The binder covered a surface of ADP-ribose pyrophosphatase where several strands meet neighboring loops and helices. Part of it was lined with tyrosine, leucine and methionine side chains, part was rich in glutamates, and a loop of mixed charge lay along the edge. All structures here were computed, and every effect on binding reflects a model's judgment of the interface rather than a measurement.

The target sequence was: MTIAHRIAAGGIVIREGRVLLVRYRDGKDSYLVAPGGAIEDCESLATAAEREIAEETGVKCAALWPVMIENLRASRYQMVKVWYLCDCIDGAASCMAPAKEEGIIEVGWYGDSELENETVYPEIIKTLKIAAISRLKSEIIDHGVRRARF

The starting minibinder, 94 residues long, was: MTADEIIDALLELLDELQSELSDARDAGDRAAEKAAVKAIIRVMREILKRAKGSPRSRRLRKRVFRILFRIEQYNDGEDFFGDDYEDVLEMLFQ

Predicted structure:
Amino acid sequence: MTIAHRIAAGGIVIREGRVLLVRYRDGKDSYLVAPGGAIEDCESLATAAEREIAEETGVKCAALWPVMIENLRASRYQMVKVWYLCDCIDGAASCMAPAKEEGIIEVGWYGDSELENETVYPEIIKTLKIAAISRLKSEIIDHGVRRARF
Amino acid sequence: MTADEIIDALLELLDELQSELSDARDAGDRAAEKAAVKAIIRVMREILKRAKGSPRSRRLRKRVFRILFRIEQYNDGEDFFGDDYEDVLEMLFQ
Repeated sequence: MTIAHRIAAGGIVIREGRVLLVRYRDGKDSYLVAPGGAIEDCESLATAAEREIAEETGVKCAALWPVMIENLRASRYQMVKVWYLCDCIDGAASCMAPAKEEGIIEVGWYGDSELENETVYPEIIKTLKIAAISRLKSEIIDHGVRRARF
Repeated sequence: MTADEIIDALLELLDELQSELSDARDAGDRAAEKAAVKAIIRVMREILKRAKGSPRSRRLRKRVFRILFRIEQYNDGEDFFGDDYEDVLEMLFQ
């Protein structure tokens, strides 16, 4: 069976000890996830993270460095998602019109205590806690989009 | 047909199938219900395959992908009628 492959990027935006998350409905429940989505043609991962954050939440940010790679599989899909630690530049978080169209029902800033009873993705937000994530550094070199020689 | 015309046709078909699903559930017709669920998922996969190249198509593709990706995790993508079936139904009515 041939499966579809997707490349996505997202951002973990932390401000004043709180993380920027969006809420999706999941049947009769819901879950929180840091903003992100698939890259567009010729778009760098960092640019995709910044664009998705702005489109979903209205927050303007700068992607600093990658802090985690997820490789997520379902039976028909495999998605590689690169997560960036991001610096908040400007903007009040709100559920933007594009976010509502893709099914986001809430946007907000959350602290560790508010997340205790939430399902949160990426899971490192709950397992490492916000302060530890804000201190993550990367030795990964992110060269952006480069023309291939092959 | 243009890509937008194909997408509009698929969305119209999706609306029809969602009404059929609702009617089948109200009538207790399990065969019609299963058929409608399978058809909805097939149409959503077709939308995902064809929605390209515009801001509208990007947002639609993202919504459809999220729904399909979540549904496939419930039963590894093939048998939607197991223990998590009511969750699958809720995803389809979003």

Edits always refer to the binder, and each design was compared with the parent sequence, the best one found up to that point. At the outset, the binder's third helix made most of the contacts.

The first design, F65E, underperformed in silico. In the parent sequence, F65 on the third helix rested against the target's R6, Y77 and M79, whereas the variant could not be placed with confidence. Glutamate might pair with an arginine, but it probably could not replace the broad nonpolar face of the ring.

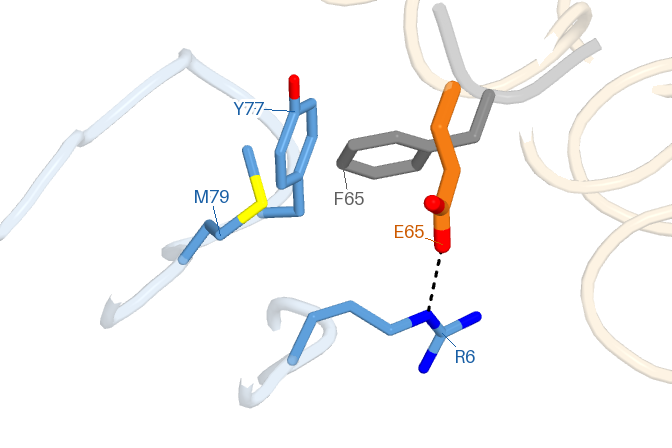
F65E is shown near the target's R6, Y77 and M79, with the old side chain in gray, the new one in orange and target residues in blue. These views use one predicted model apiece and draw its polar contacts as dashes; a bond that most other predictions lack is treated as absent in the text.

D76N came out behind in the prediction. This loop residue had hydrogen-bonded to the target's S75 through its backbone, which asparagine could also do. The contacts therefore did not explain why the variant lost its well-defined binding mode.

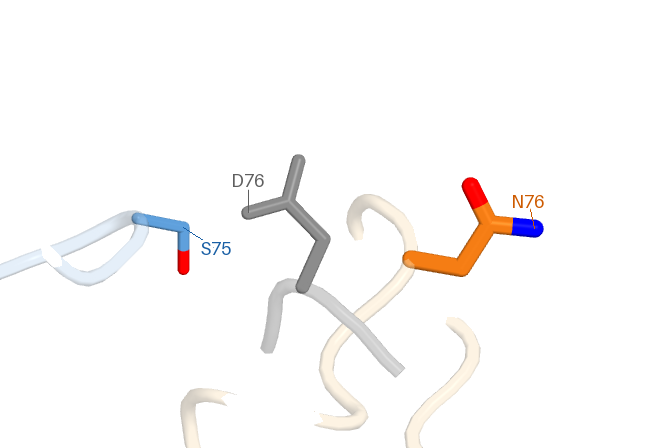
D76N is overlaid on the parent's pose beside the target's S75.

F65L/R70Y/G77P/Q94E underperformed by a wide margin in silico, with no reliable pose. It shrank the side chain facing the target's R6, Y77 and M79 and removed the charge that had paired with the target's D26. The binder's G77 and Q94 had only grazed the target, although proline could have constrained the loop. No single edit could be blamed.

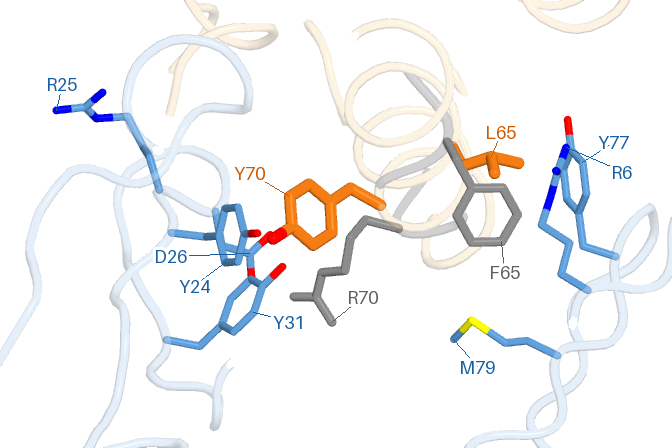
R70Y and F65L are overlaid on the parent's pose among target residues including R6, Y24, D26, Y77 and M79.

With R66V, the design fell far behind in the prediction. The arginine, on the third helix, had lain against the target's Y24, and the variant had no dependable placement. Valine is short and branched close to the backbone, so it may have both failed to reach the ring and suited the helix poorly.

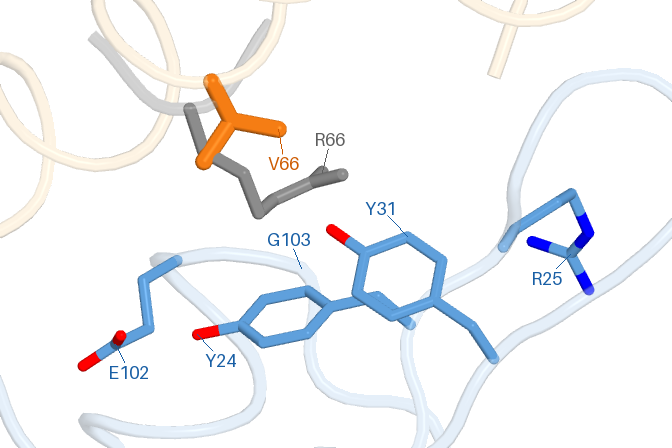
R66V is superimposed on the parent's pose near the target's Y24, R25 and Y31.

R66T/L68I/E78R/Q94K also underperformed heavily in silico, leaving the pose uncertain. Threonine shares valine's shape, so the same explanation could apply opposite the target's Y24. However, the design also reshaped L68, which had touched the target's Y77, and added positive charge at two peripheral positions.

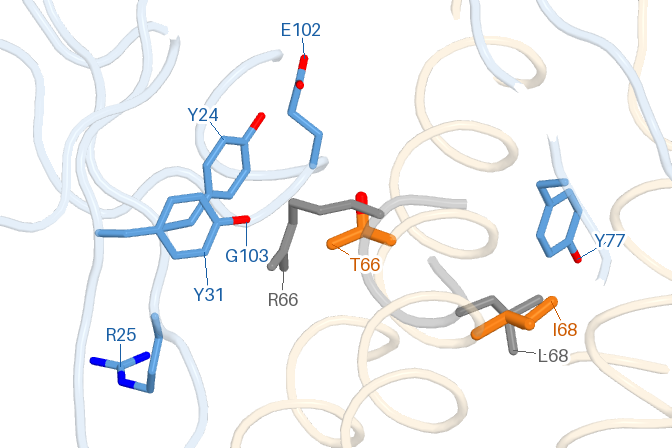
R66T and L68I are overlaid on the parent's pose, with the target's Y24, Y31 and Y77 among the residues drawn.

A3E/Q18K/L48M/R70K came out behind in the prediction. The first-helix residues A3 and Q18 had made no lasting target contact, L48 on the second helix had met the target's R6 and Y77, and R70 had formed a salt bridge with the target's D26. Lysine kept that charge and methionine stayed nonpolar, yet no convincing pose emerged, and the cause remained unclear.

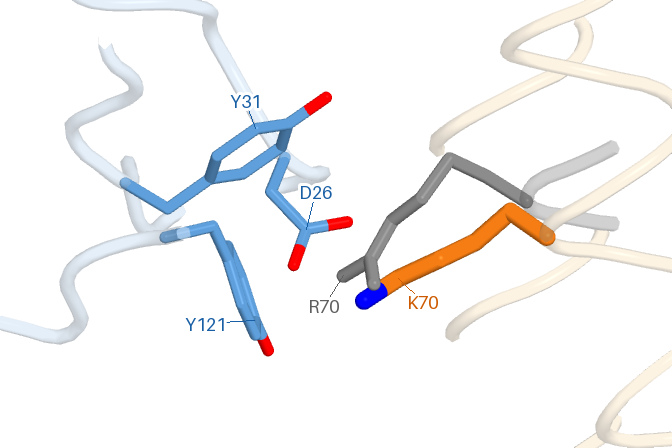
R70K is shown with the target's D26, Y31 and Y121.

The design carrying R59M/F65E/F69L/M91L underperformed in silico and had no settled pose. Besides repeating the unfavorable F65E, it removed the charge that had paired with the target's E101, shrank the ring lying against the target's L72, R73, A74 and Y77, and altered a fourth-helix contact with the target's D26. Their separate effects could not be told apart.

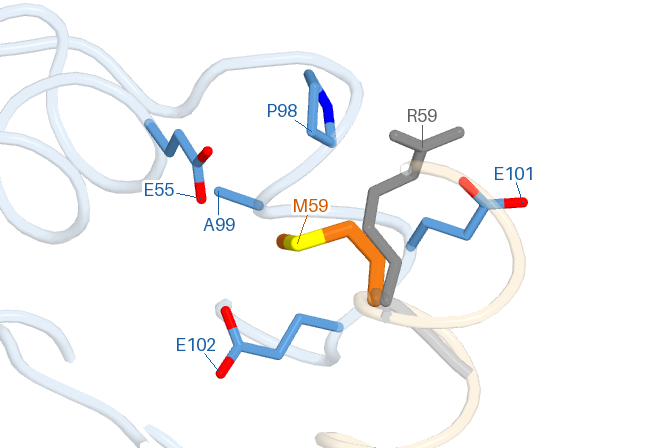
R59M is shown near the target's E55, P98, E101 and E102.

F65Y came out far behind in the prediction. Tyrosine adds only a hydroxyl to the ring that had sat against the target's R6, Y77 and M79, but the model no longer placed the binder confidently. The site may have lacked room or a hydrogen-bonding partner for that group; an aromatic ring alone was apparently not enough.

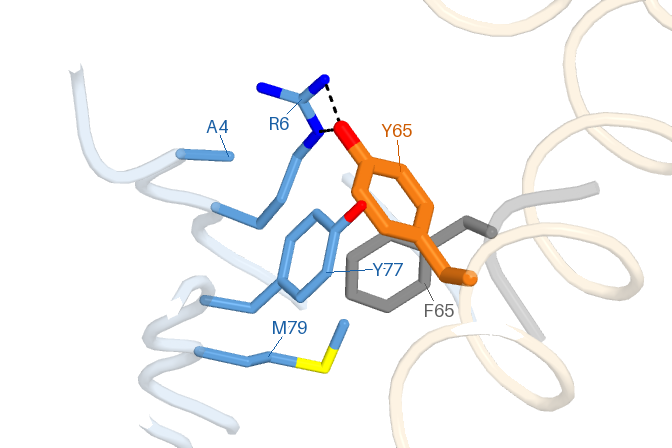
F65Y is shown among the target's A4, R6, Y77 and M79.

For F65Q, the result was a large underperformance in silico, again without a trustworthy pose. A neutral amide did not substitute for phenylalanine against the target's R6, Y77 and M79. Taken with glutamate and tyrosine, this suggested a preference for a nonpolar side chain of closely matched shape.

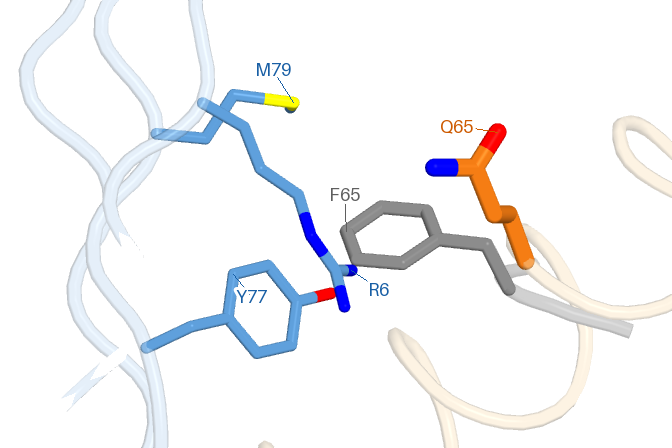
F65Q is drawn beside the target's R6, Y77 and M79.

K62Y/F65M/E90Y/M91W fell well behind in the prediction, and its pose was unresolved. K62, on the third helix, had formed salt bridges with the target's E52, E56 and E102 and a hydrogen bond to the backbone of its G36. Tyrosine offers no positive charge to such an acidic pocket. That was a plausible cost, but the design also replaced F65 and put bulky rings where the fourth helix had met the target's D26, G27 and K28.

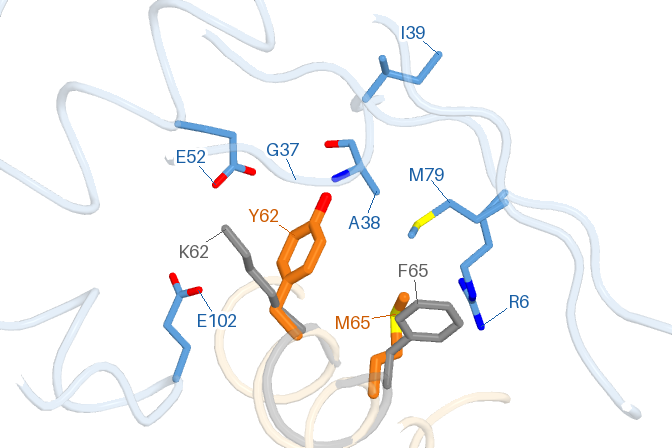
K62Y and F65M are overlaid on the parent's pose near target residues including R6, E52, M79 and E102.

E78G underperformed in silico. The glutamate had only brushed the target's S75, so lost contacts hardly accounted for the uncertain pose that followed. Glycine may have made the binder's loop too flexible.

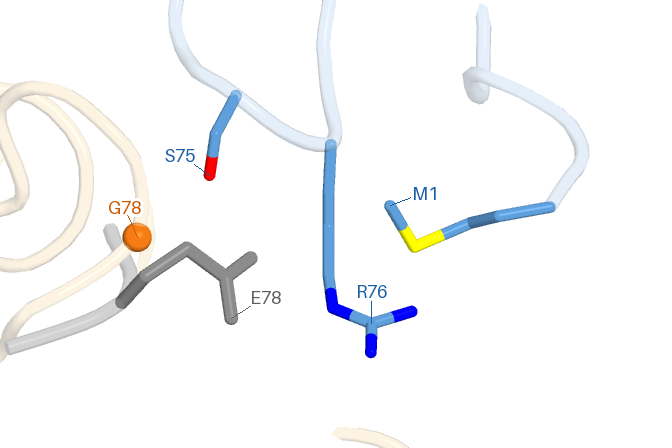
E78G is shown near the target's M1, S75 and R76.

R63K/R66H/R70Y/Q94H came out a long way behind in the prediction, with no credible placement. Apart from the edit at the chain's end, it replaced arginines along the third helix: R63 had contacted the target's E101 and E102, R66 its Y24, and R70 its D26. The combined loss of reach and charge may have mattered, but no edit was isolated.

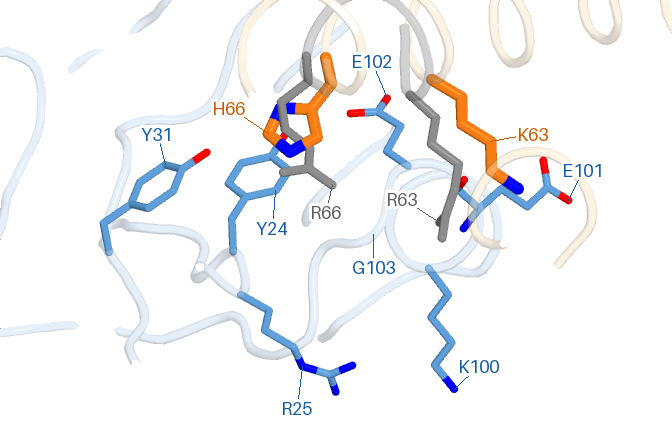
R63K and R66H are shown with target residues including Y24, Y31, E101 and E102.

R63W outperformed the parent sequence by a wide margin in silico. Arginine had hydrogen-bonded to the backbone of the target's E101 and leaned on E102. Tryptophan gave up that bond and spread across the target's Y24, R25, E102 and G103. The binder also shifted, bringing its first helix into play: D15 formed a salt bridge with the target's R25, S19 hydrogen-bonded to the backbone of the target's K28, and S22 to the target's D29. Meanwhile, the binder's R45 left the target's R76, ending a close approach of like charges, and L48 left the target's R6. The gain could have come from the ring's packing, the new pose or both. This design became the parent sequence.

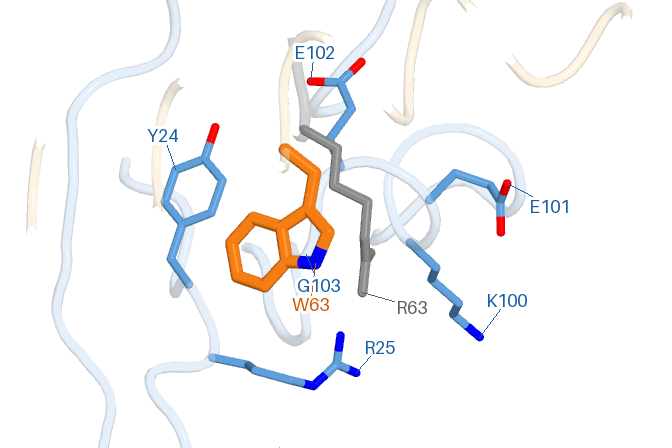
R63W is shown among the target's Y24, R25, E101, E102 and G103.

On that background, D15Q/F65N/D76V/Y85S underperformed badly in silico. Q15 kept a hydrogen bond to the target's R25 but lost the salt bridge. N65 hydrogen-bonded to the target's Y77 but no longer covered R6 and M79, in keeping with the earlier results at this position. On the fourth helix, S85 lost the tyrosine's hydrogen bond to the target's S75 and scarcely reached R76, while position 76 of the binder made no steady contact before or after. The first-helix hydrogen bonds to the target's K28 and D29 also disappeared, and new contacts from R59 and K62 apparently did not compensate.

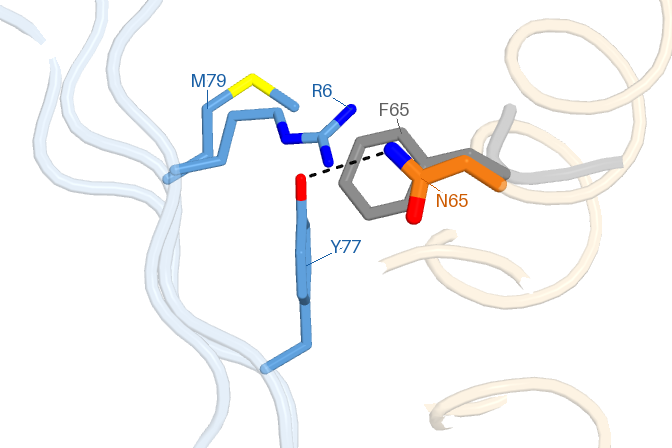
F65N is shown with the target's R6, Y77 and M79.

D15R/F69D/D76L/E78K came out behind in the prediction. R15 still touched the target's R25, but like charges had replaced a salt bridge. F69 had covered the target's L72, A74 and Y77, whereas the small, charged aspartate made only glancing contact with Y77. Neither loop position engaged the target steadily in either design. The binder's S19 and S22 again lost their hydrogen bonds, so poorer charge pairing and poorer packing may both have contributed.

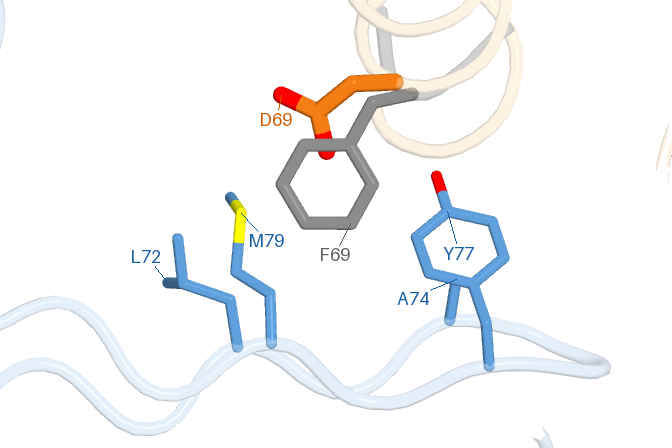
F69D is shown near the target's L72, A74, Y77 and M79.

S19D/S22T/D26R/W63R outperformed the parent sequence in silico and was carried forward. On the first helix, D19 traded serine's backbone hydrogen bond with the target's K28 for a salt bridge to R25, while resting against K28. T22 took up bonding to that K28 backbone, in place of serine's bond to the target's D29. At binder position 26, the charge reversal exchanged a salt bridge with the target's K28 for one with D29. The restored R63 regained its hydrogen bond to the backbone of the target's E101. Tryptophan was thus dispensable in this setting, perhaps because the first helix now matched the target's loop better, although no edit could be credited alone.

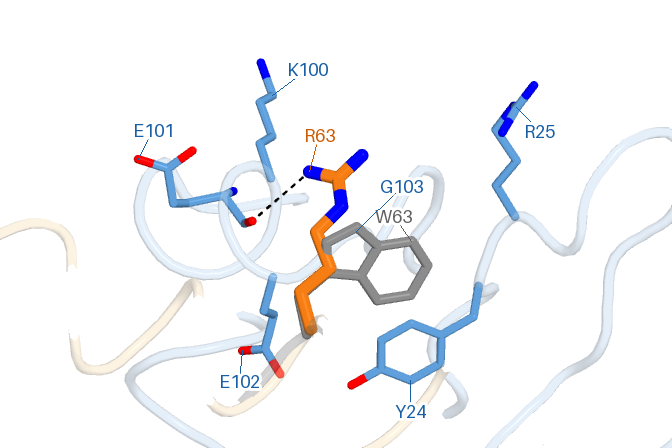
W63R is shown among the target's Y24, R25, E101, E102 and G103.

This design was the best overall, with a confidently modelled interface, and came out far ahead of the start in the prediction. Because position 63 had reverted, it differed from the start only by S19D/S22T/D26R.

Its sequence was: MTADEIIDALLELLDELQDELTDARRAGDRAAEKAAVKAIIRVMREILKRAKGSPRSRRLRKRVFRILFRIEQYNDGEDFFGDDYEDVLEMLFQ

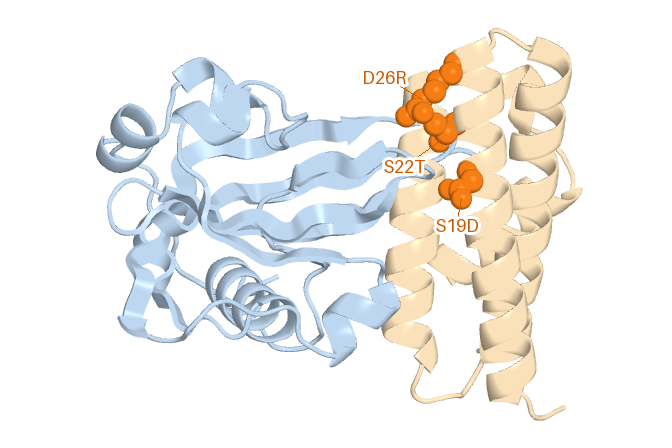
The whole final complex is shown with the target in pale blue, the binder in pale orange and the side chains that differ from the start as orange spheres.

Against this target, the predictions favored a third helix that combined nonpolar packing with positive charge. Phenylalanine at binder position 65 suited the target's R6, Y77 and M79, and L68 and F69 extended the packing around Y77. The binder's R58, R59 and K62 met the acidic surface formed by the target's E40, E52, E55, E56 and E102, while R66 lay on the target's Y24 and R70 paired with its D26. Position 63 accommodated arginine or tryptophan, depending on the surrounding sequence. The best model also had a first helix complementary to the target's charged edge, with D15 and D19 facing the target's R25, T22 and D23 at its K28, and R26 opposite its D29. The binder's E72, E86, L89 and F93 completed the contact around the target's S75, R76 and Y77.

The predictions most clearly disfavored polar replacements for F65, even tyrosine, and valine at position 66. They also argued against the loop edits D76N and E78G in the starting design, despite the modest contacts there. Evidence against removing the charge at positions 15, 62 or 70, or the ring at 69, was weaker, because those edits were only ever tried alongside others.